# Tuning a minibinder against an LprI family protein

The starting design is a 91-residue minibinder that rests its second and third helices on a largely helical target, a lysozyme inhibitor LprI family protein from Pseudomonas viridiflava. All structures and outcomes here are computational: predictions, not assays, decide how each candidate fares.

Target sequence: MRKGRKNTADARLNDSYKKLIARAQRQYRSDARLGDEFKAKLKESQRAWLKLRDTNCPLEAFEIEVGQAAYLTTINNCVAGMSLERAAYLDKVLPDI

Starting design: SREELLEKLKEIMKKLSDIDEKIASGKFKPSPEDIDELLKLSSEASYLGIDVMVDDGDEEKAKEFGKKIEKLKKEVDELEEKLEEREKKKQ

Modelled complex:
């Protein structure tokens, strides 16, 4: 993978996450309790996904010595790929009517 | 709280500054532990970003903290690139 792919994927994930929060605020604007509950579950889900990412990507780099340049490249490519997949998922949660 | 998030940001920024100084010295030979620490700092910044985007009811303050988190992530990526380039030159 090329340099900067991780940054681009991270920006796309953050954009998807912010847009989902905005969709939830709009959908639940007349029911603050339900909106707060949705956002709490979303945060918990996103934190769990991040844990998955951070334990999975070292697994993909398992056979590479940590000090080798290929180690960070492999980690960053994995992070970018997982981030794009997560962004696509978040885009489909709570779709606009 | 906002003060707790700011203090955590300052802690992460200090650790990144320490790593950057070691790399700039030209005598730094990154160990597996140094690489793991850098990756942990990246993970911590990402967790802060998740919390900031949801927990702050003030959209303007959430944007302010969010920009700081994004800058922190870019600094980590730049340090990773510096380490990667140094390891390539040793090959």
């Amino acid at each position: 993978m090329r340099k900067g792919r991780k940054n681009t994927a991270d920006a796309r994930l953050n954009d998807s996450y912010k847009k989902l929060i905005a969709r939830a605020q709009r959908q639940y604007r007349s029911d603050a309790r339900l909106g707060d509950e949705f956002k709490a579950k979303l945060k918990e889900s996103q934190r769990a996904w991040l844990k998955l990412r951070d334990t999975n990507c070292p697994l993909e780099a398992f056979e590479i010595e940590v000090g080798q340049a290929a180690y960070l490249t492999t980690i960053n490519n994995c992070v970018a790929g997982m981030s794009l997949e997560r962004a696509a998922y978040l885009d489909k949660v709570l779709p606009d009517i | 709280s906002r003060e707790e998030l700011l203090e955590k940001l300052k802690e992460i920024m200090k650790k990144l500054s320490d790593i950057d100084e070691k790399i700039a010295s030209g005598k730094f030979k990154p160990s597996p532990e140094d690489i793991d620490e850098l990756l942990k700092l990246s993970s911590e910044a990402s967790y802060l970003g998740i919390d900031v985007m949801v927990d702050d009811g003030d959209e303007e303050k959430a944007k302010e903290f969010g920009k700081k988190i994004e800058k922190l992530k870019k600094e980590v990526d730049e340090l990773e690139e510096k380490l990667e380039e140094r390891e390539k030159k040793k090959q």

Binder helix 2 runs from the target's Val66 and Leu72, past Leu50, to Tyr17, while helix 3 forms salt bridges with the target's Lys6 and Asp10. Each candidate swaps binder residues in the current lead, the best design so far, initially the starting design.

## 1. L39S, I50L and E80M

Binder Leu39 grazes the target's Tyr71, Leu72 and Ile75, and Ile50 sits against its Tyr17, Gln46, Arg47 and Leu50. Binder Glu80 bonds with target Lys6 and Asn76.

The binder bearing these swaps is predicted to engage the target less tightly than the current lead. Its Leu50 keeps the same neighbors but loses a backbone hydrogen bond, Ser39 offers little contact, and Met80 forfeits both polar bonds. Any of these could contribute.

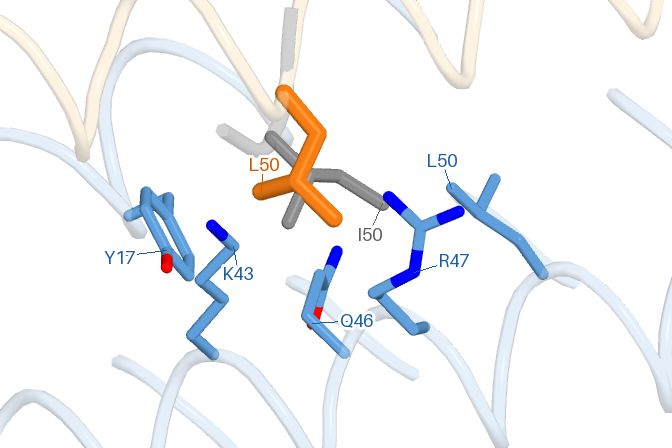
I50L beside target Tyr17, Gln46, Arg47 and Leu50, with the old side chain gray, the new one orange and target residues blue. These views use one predicted model apiece and draw its polar contacts as dashes; some don't hold up in repeat predictions, and the text doesn't count them.

## 2. D51Y

Binder Asp51 forms a salt bridge with target Arg47.

This swap is predicted to strongly disfavor binding, and no reliable pose emerges. A bulky, neutral tyrosine cannot replace the charge pairing, which probably helps anchor the helix.

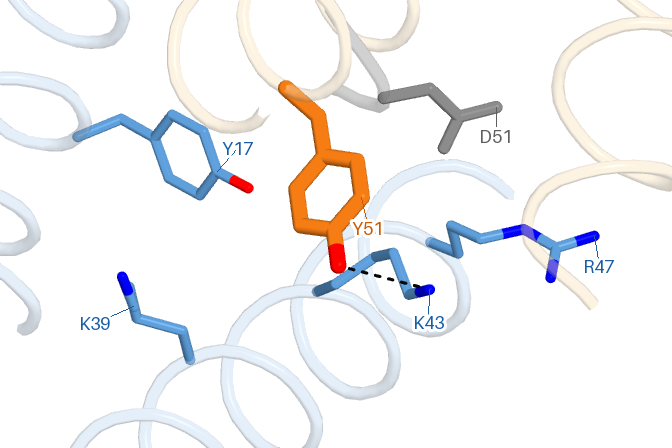
D51Y with target Lys39, Lys43 and Arg47.

## 3. P32M and I35M

Both binder residues touch target Val66, and Ile35 also reaches Tyr71 and Leu72.

According to the model, the swaps leave binding essentially unaffected. Both methionines meet Val66, and Met35 trades Tyr71 for Gly67. The patch apparently accepts longer nonpolar side chains without rewarding them.

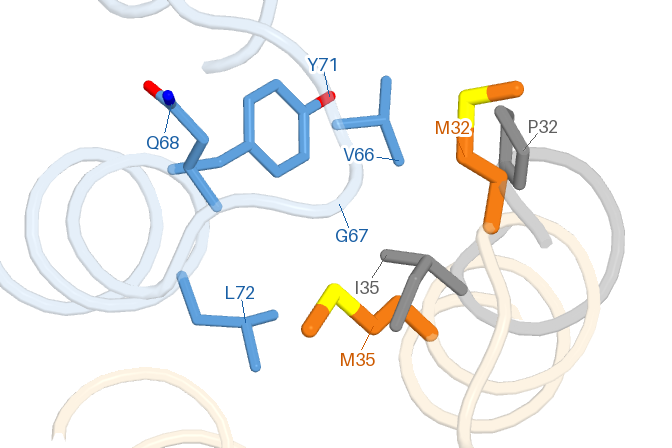
P32M and I35M near target Val66, Gly67, Tyr71 and Leu72.

## 4. S43K, M53R and E87Q

Binder Ser43 hydrogen-bonds to target Asp54, Met53 lies against target Asn14, Tyr17 and Lys18, and Glu87 touches target Ala69.

In the modelled complex, this variant binds about as favorably as the current lead. The new lysine rests against Asp54, and the glutamine bonds to target Gly67's backbone. The arginine sits near the like-charged Lys18, so gains and costs may cancel.

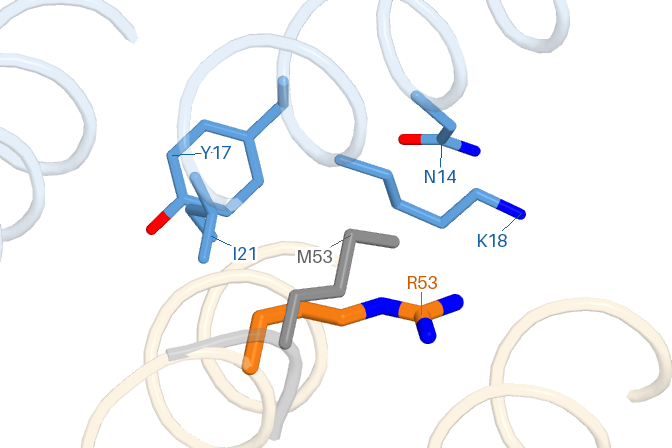
M53R among target Asn14, Tyr17, Lys18 and Ile21.

## 5. Y47L, M53F and E84Y

Binder Tyr47 lies over target Arg47 and Leu50, Met53 sits by target Tyr17, and Glu84 hydrogen-bonds to target Thr73.

This candidate is expected to hold the target about as tightly as the current lead, in a shifted pose. The leucine reaches target Tyr17, Gln46 and Arg47, the tyrosine meets Met1 and Ala69, and the phenylalanine finds no lasting partner. The shift obscures each swap's effect.

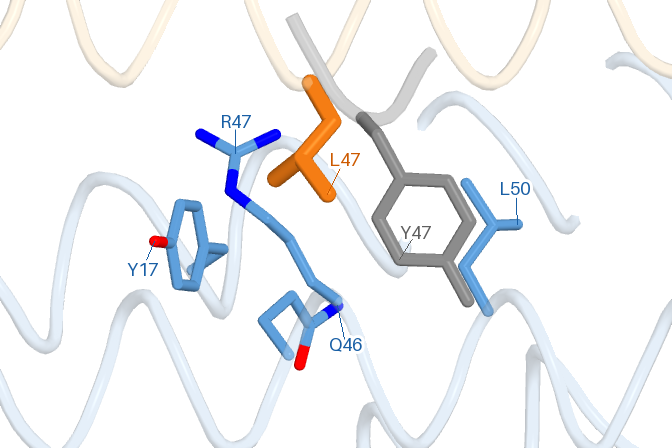
Y47L near target Tyr17, Gln46, Arg47 and Leu50, with the old binder overlaid on the new pose.

## 6. I50L, V54I and K73R

Binder Ile50 bonds through its backbone to target Tyr17, Val54 touches target Tyr17, Ile21, Lys39 and Lys43, and Lys73 pairs with target Asp10.

Together, the swaps disfavor predicted binding. Arg73 preserves its salt bridge, but the leucine again loses the backbone bond, and Ile54 no longer touches Lys39. Two setbacks now share I50L, suggesting a poorer fit, though neither isolates it.

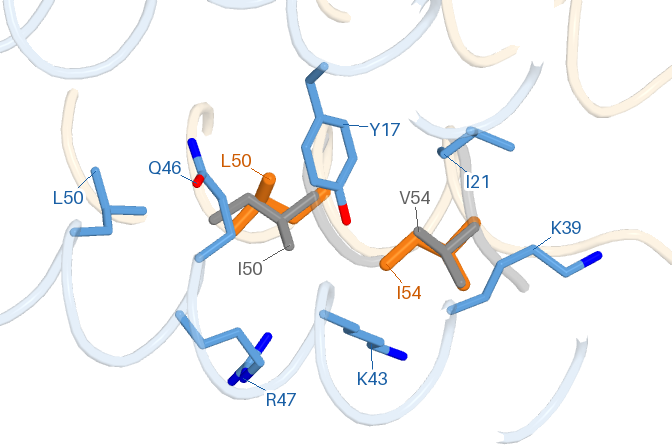
I50L and V54I against target Tyr17, Ile21, Lys43, Arg47 and Leu50.

## 7. D51K and E80D

Binder Asp51 pairs with target Arg47, and Glu80 with target Lys6 and Asn76.

According to the model, these swaps sharply decrease binding, leaving no trustworthy pose. Lysine would face a positive arginine, and the shorter aspartate may not reach its partners. Since D51Y alone fares similarly, losing Asp51 could be explanation enough.

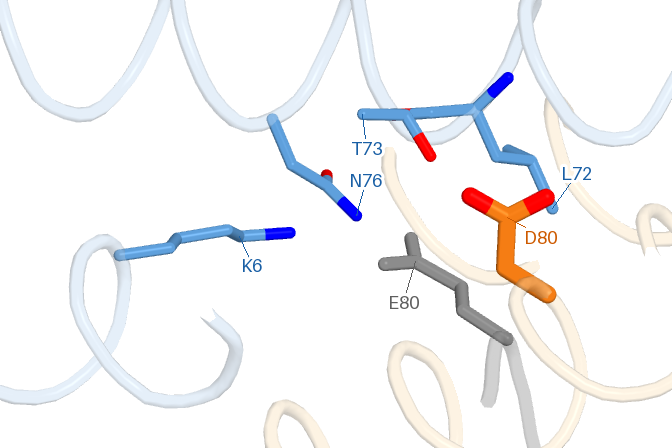
E80D near target Lys6 and Asn76, with the variant overlaid on the earlier design's pose.

## 8. P32A and E70D

Binder Pro32 rests on target Val66, while Glu70 brushes target Asn14 and Lys18.

This variant is computed to bind less favorably than the current lead. The pose shifts: Ala32 meets target Gly67, Asp70 has no stable contact, and binder Ile35 leaves Val66 and Tyr71. Candidate 5 sheds those Ile35 contacts without penalty, so the cause is unclear.

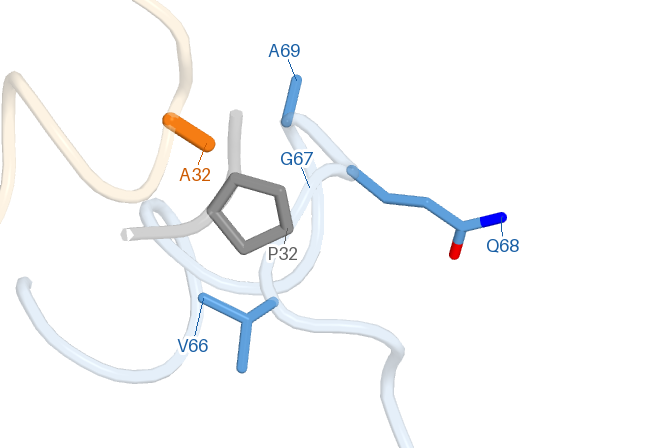
P32A near target Val66 and Gly67, with the old binder overlaid on the new pose.

## 9. Y47F, M53I and E70D

Binder Tyr47 covers target Arg47 and Leu50, while Met53 and, faintly, Glu70 touch target Asn14 and Lys18.

The resulting binder is predicted to engage less tightly than the current lead. Phe47 adds target Lys51, Ile53 trades Asn14 for Ile21, and Asp70 again lacks a partner. Binder Ile35 loses its whole nonpolar patch, a plausible cost.

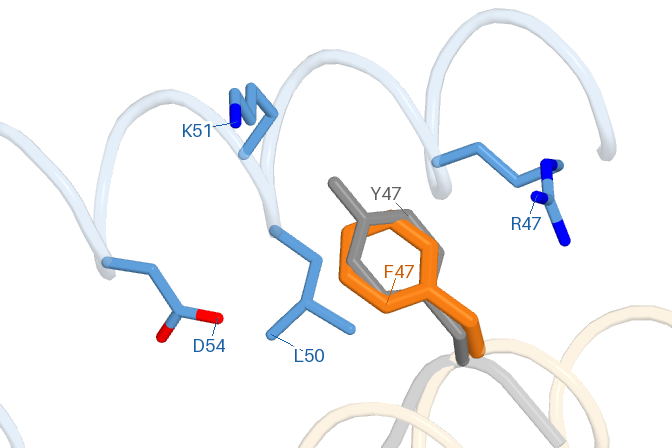
Y47F beside target Arg47, Leu50 and Lys51.

## 10. S43D and E81Q

Binder Ser43 hydrogen-bonds to target Asp54, and Glu81 only skims target Lys3.

The pair strongly disfavors computed binding, with no dependable pose. Repulsion between the new aspartate and Asp54 is the likelier cause, consistent with lysine being tolerated there in candidate 4.

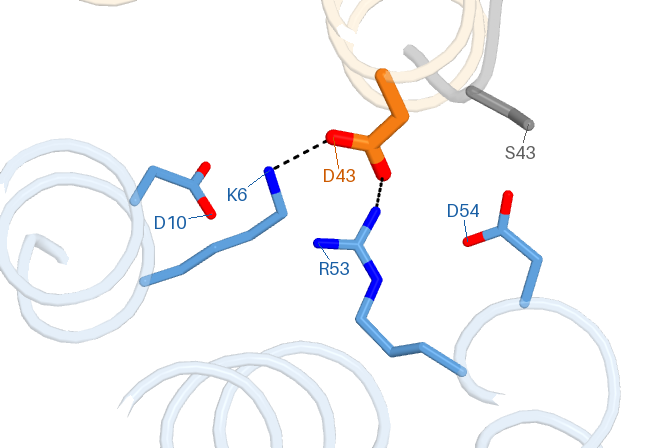
S43D with target Arg53 and Asp54.

## 11. L39Y, G49A and I50V

Binder Leu39 lightly touches the patch around target Leu72, Gly49 has no regular partner, and Ile50 sits between target Tyr17 and Leu50.

The model finds binding roughly unaffected, although the pose shifts. Tyr39 reaches target Lys6, Asn7 and Val79, Val50 meets Tyr17 and Lys18, and Ala49 stays uninvolved. The new contacts may simply replace the old.

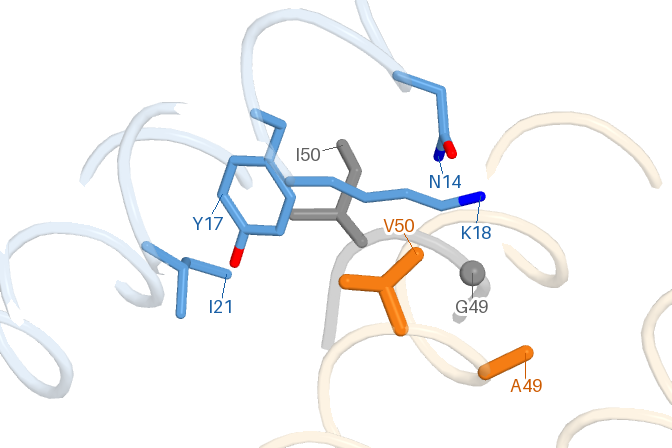
I50V and G49A near target Tyr17 and Lys18, with the old binder overlaid on the new pose.

## 12. S46D

Binder Ser46 sits against target Leu50.

In the modelled complex, this variant binds less favorably than the current lead. The pose shifts, and the aspartate hydrogen-bonds to target Asn14 instead. A charged group probably suits the leucine surface poorly.

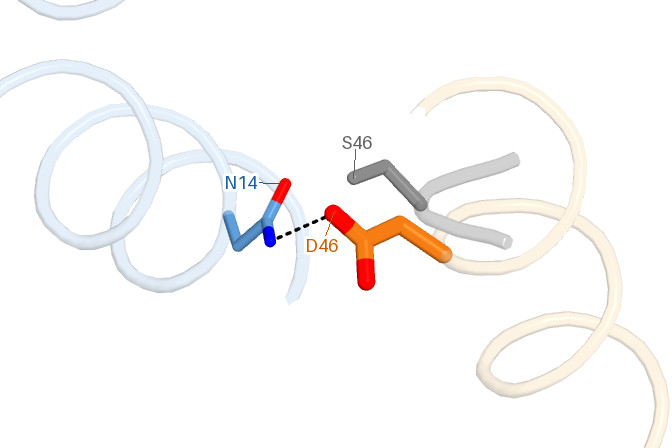
S46D and target Asn14, with the old binder overlaid on the new pose.

## 13. I35V and V54A

Binder Ile35 touches target Val66, Tyr71 and Leu72, while Val54 meets target Tyr17, Ile21, Lys39 and Lys43.

This candidate is predicted to engage the target more tightly and becomes the current lead. Val35 keeps all its partners, and Ala54 retains only Lys43. Binder Asp51 takes over the Lys43 salt bridge from Asp55, and binder Asp56 pairs with target Lys39, despite nearing target Asp36. Less bulk may let these charges settle, though neither swap is tested alone.

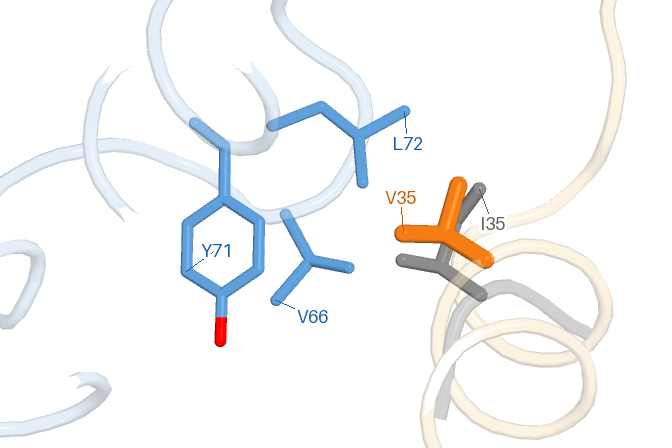
I35V against target Val66, Tyr71 and Leu72.

## 14. E70N and E87K

In the current lead, binder Glu70 hydrogen-bonds to target Asn14 near the like-charged Asp10, and Glu87 touches target Gly67, Gln68 and Ala69.

These swaps have a neutral influence on predicted binding and are not kept. Asn70 removes the repulsion but also the hydrogen bond, perhaps an even trade, and Lys87 touches only Gly67.

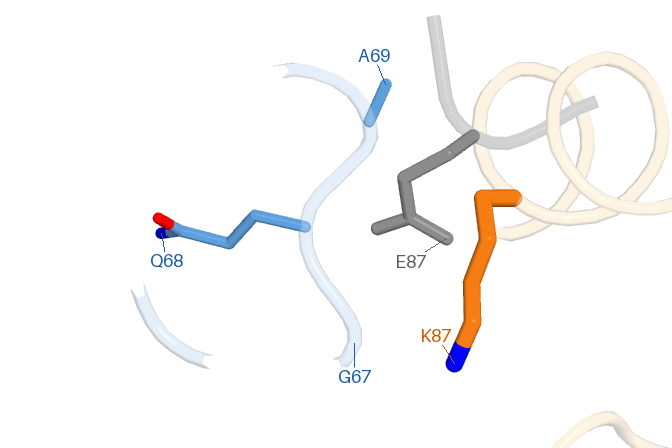
E87K beside target Gly67, Gln68 and Ala69.

## 15. E87A

Binder Glu87 lies along the target's Gly67, Gln68 and Ala69.

According to the model, E87A increases binding, and it joins the current lead. Ala87 touches only Ala69, and binder Glu84 loses its bonds to target Thr73, so the contacts do not explain the gain. A small nonpolar group may suit this spot better than long polar ones.

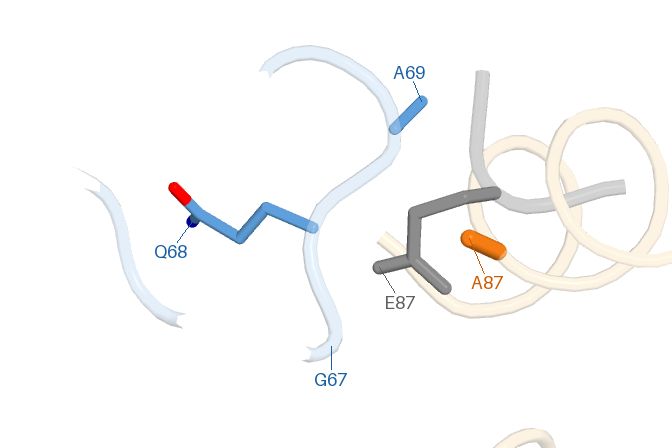
E87A beside target Gly67, Gln68 and Ala69.

## 16. D36M, D77E and E84K

Binder Asp36 grazes target Val66, Asp77 bonds with target Lys6 and Asn7, and Glu84 rests on target Ala69 and Leu72.

This variant is computed to bind more favorably than the current lead, and all three swaps are kept. Met36 settles onto Val66, Glu77 exchanges Lys6 for target Gly4's backbone while keeping Asn7, and Lys84 retains both neighbors. Nonpolar cover for Val66 plausibly helps, but the credit cannot be divided.

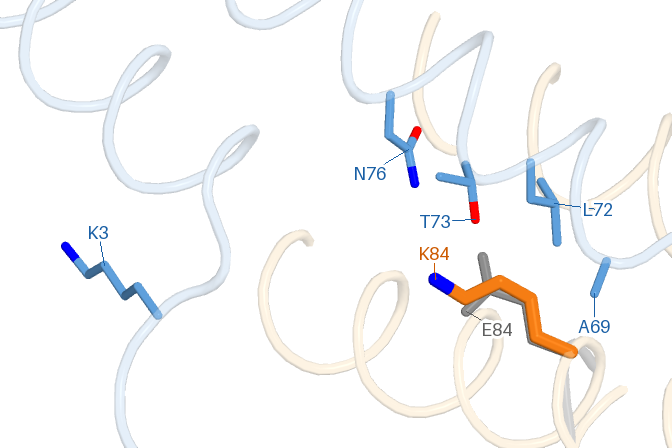
E84K near target Ala69, Leu72 and Thr73.

## What this target wants from a binder

The best design carries I35V, D36M, V54A, D77E, E84K and E87A. Its modelled interface is confident, and it is predicted to bind far better than the starting design.

Final sequence: SREELLEKLKEIMKKLSDIDEKIASGKFKPSPEDVMELLKLSSEASYLGIDVMADDGDEEKAKEFGKKIEKLKKEVEELEEKLKERAKKKQ

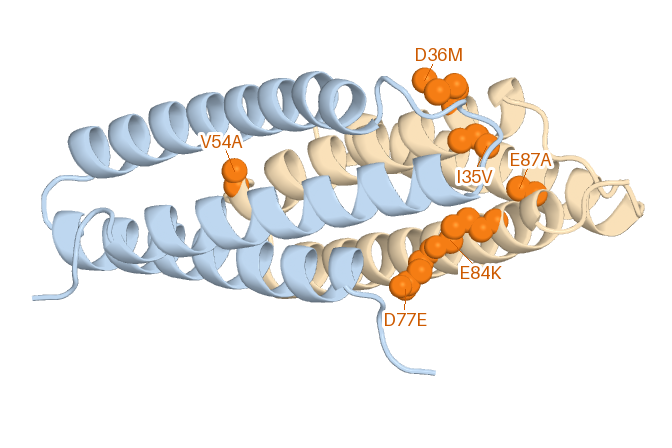
The whole final complex, with the target pale blue, the binder pale orange and side chains changed from the start as orange spheres.

The predictions favor an acidic residue at binder position 51, facing target Arg47 and Lys43, with a small neighbor at 54. They favor nonpolar side chains at 32, 35 and 36 around target Val66, isoleucine at 50 between target Tyr17 and Leu50, and alanine at 87 against target Ala69. On helix 3, the best design keeps Lys73 paired with target Asp10 and Glu80 with target Lys6.

The predictions argue against replacing binder Asp51 or placing an acid at 46, and probably against an acid at 43, opposite target Asp54. Binder Leu50, Asp70 and replacements for Glu80 appear only in poorer candidates, but always alongside other swaps, so those cautions are less certain.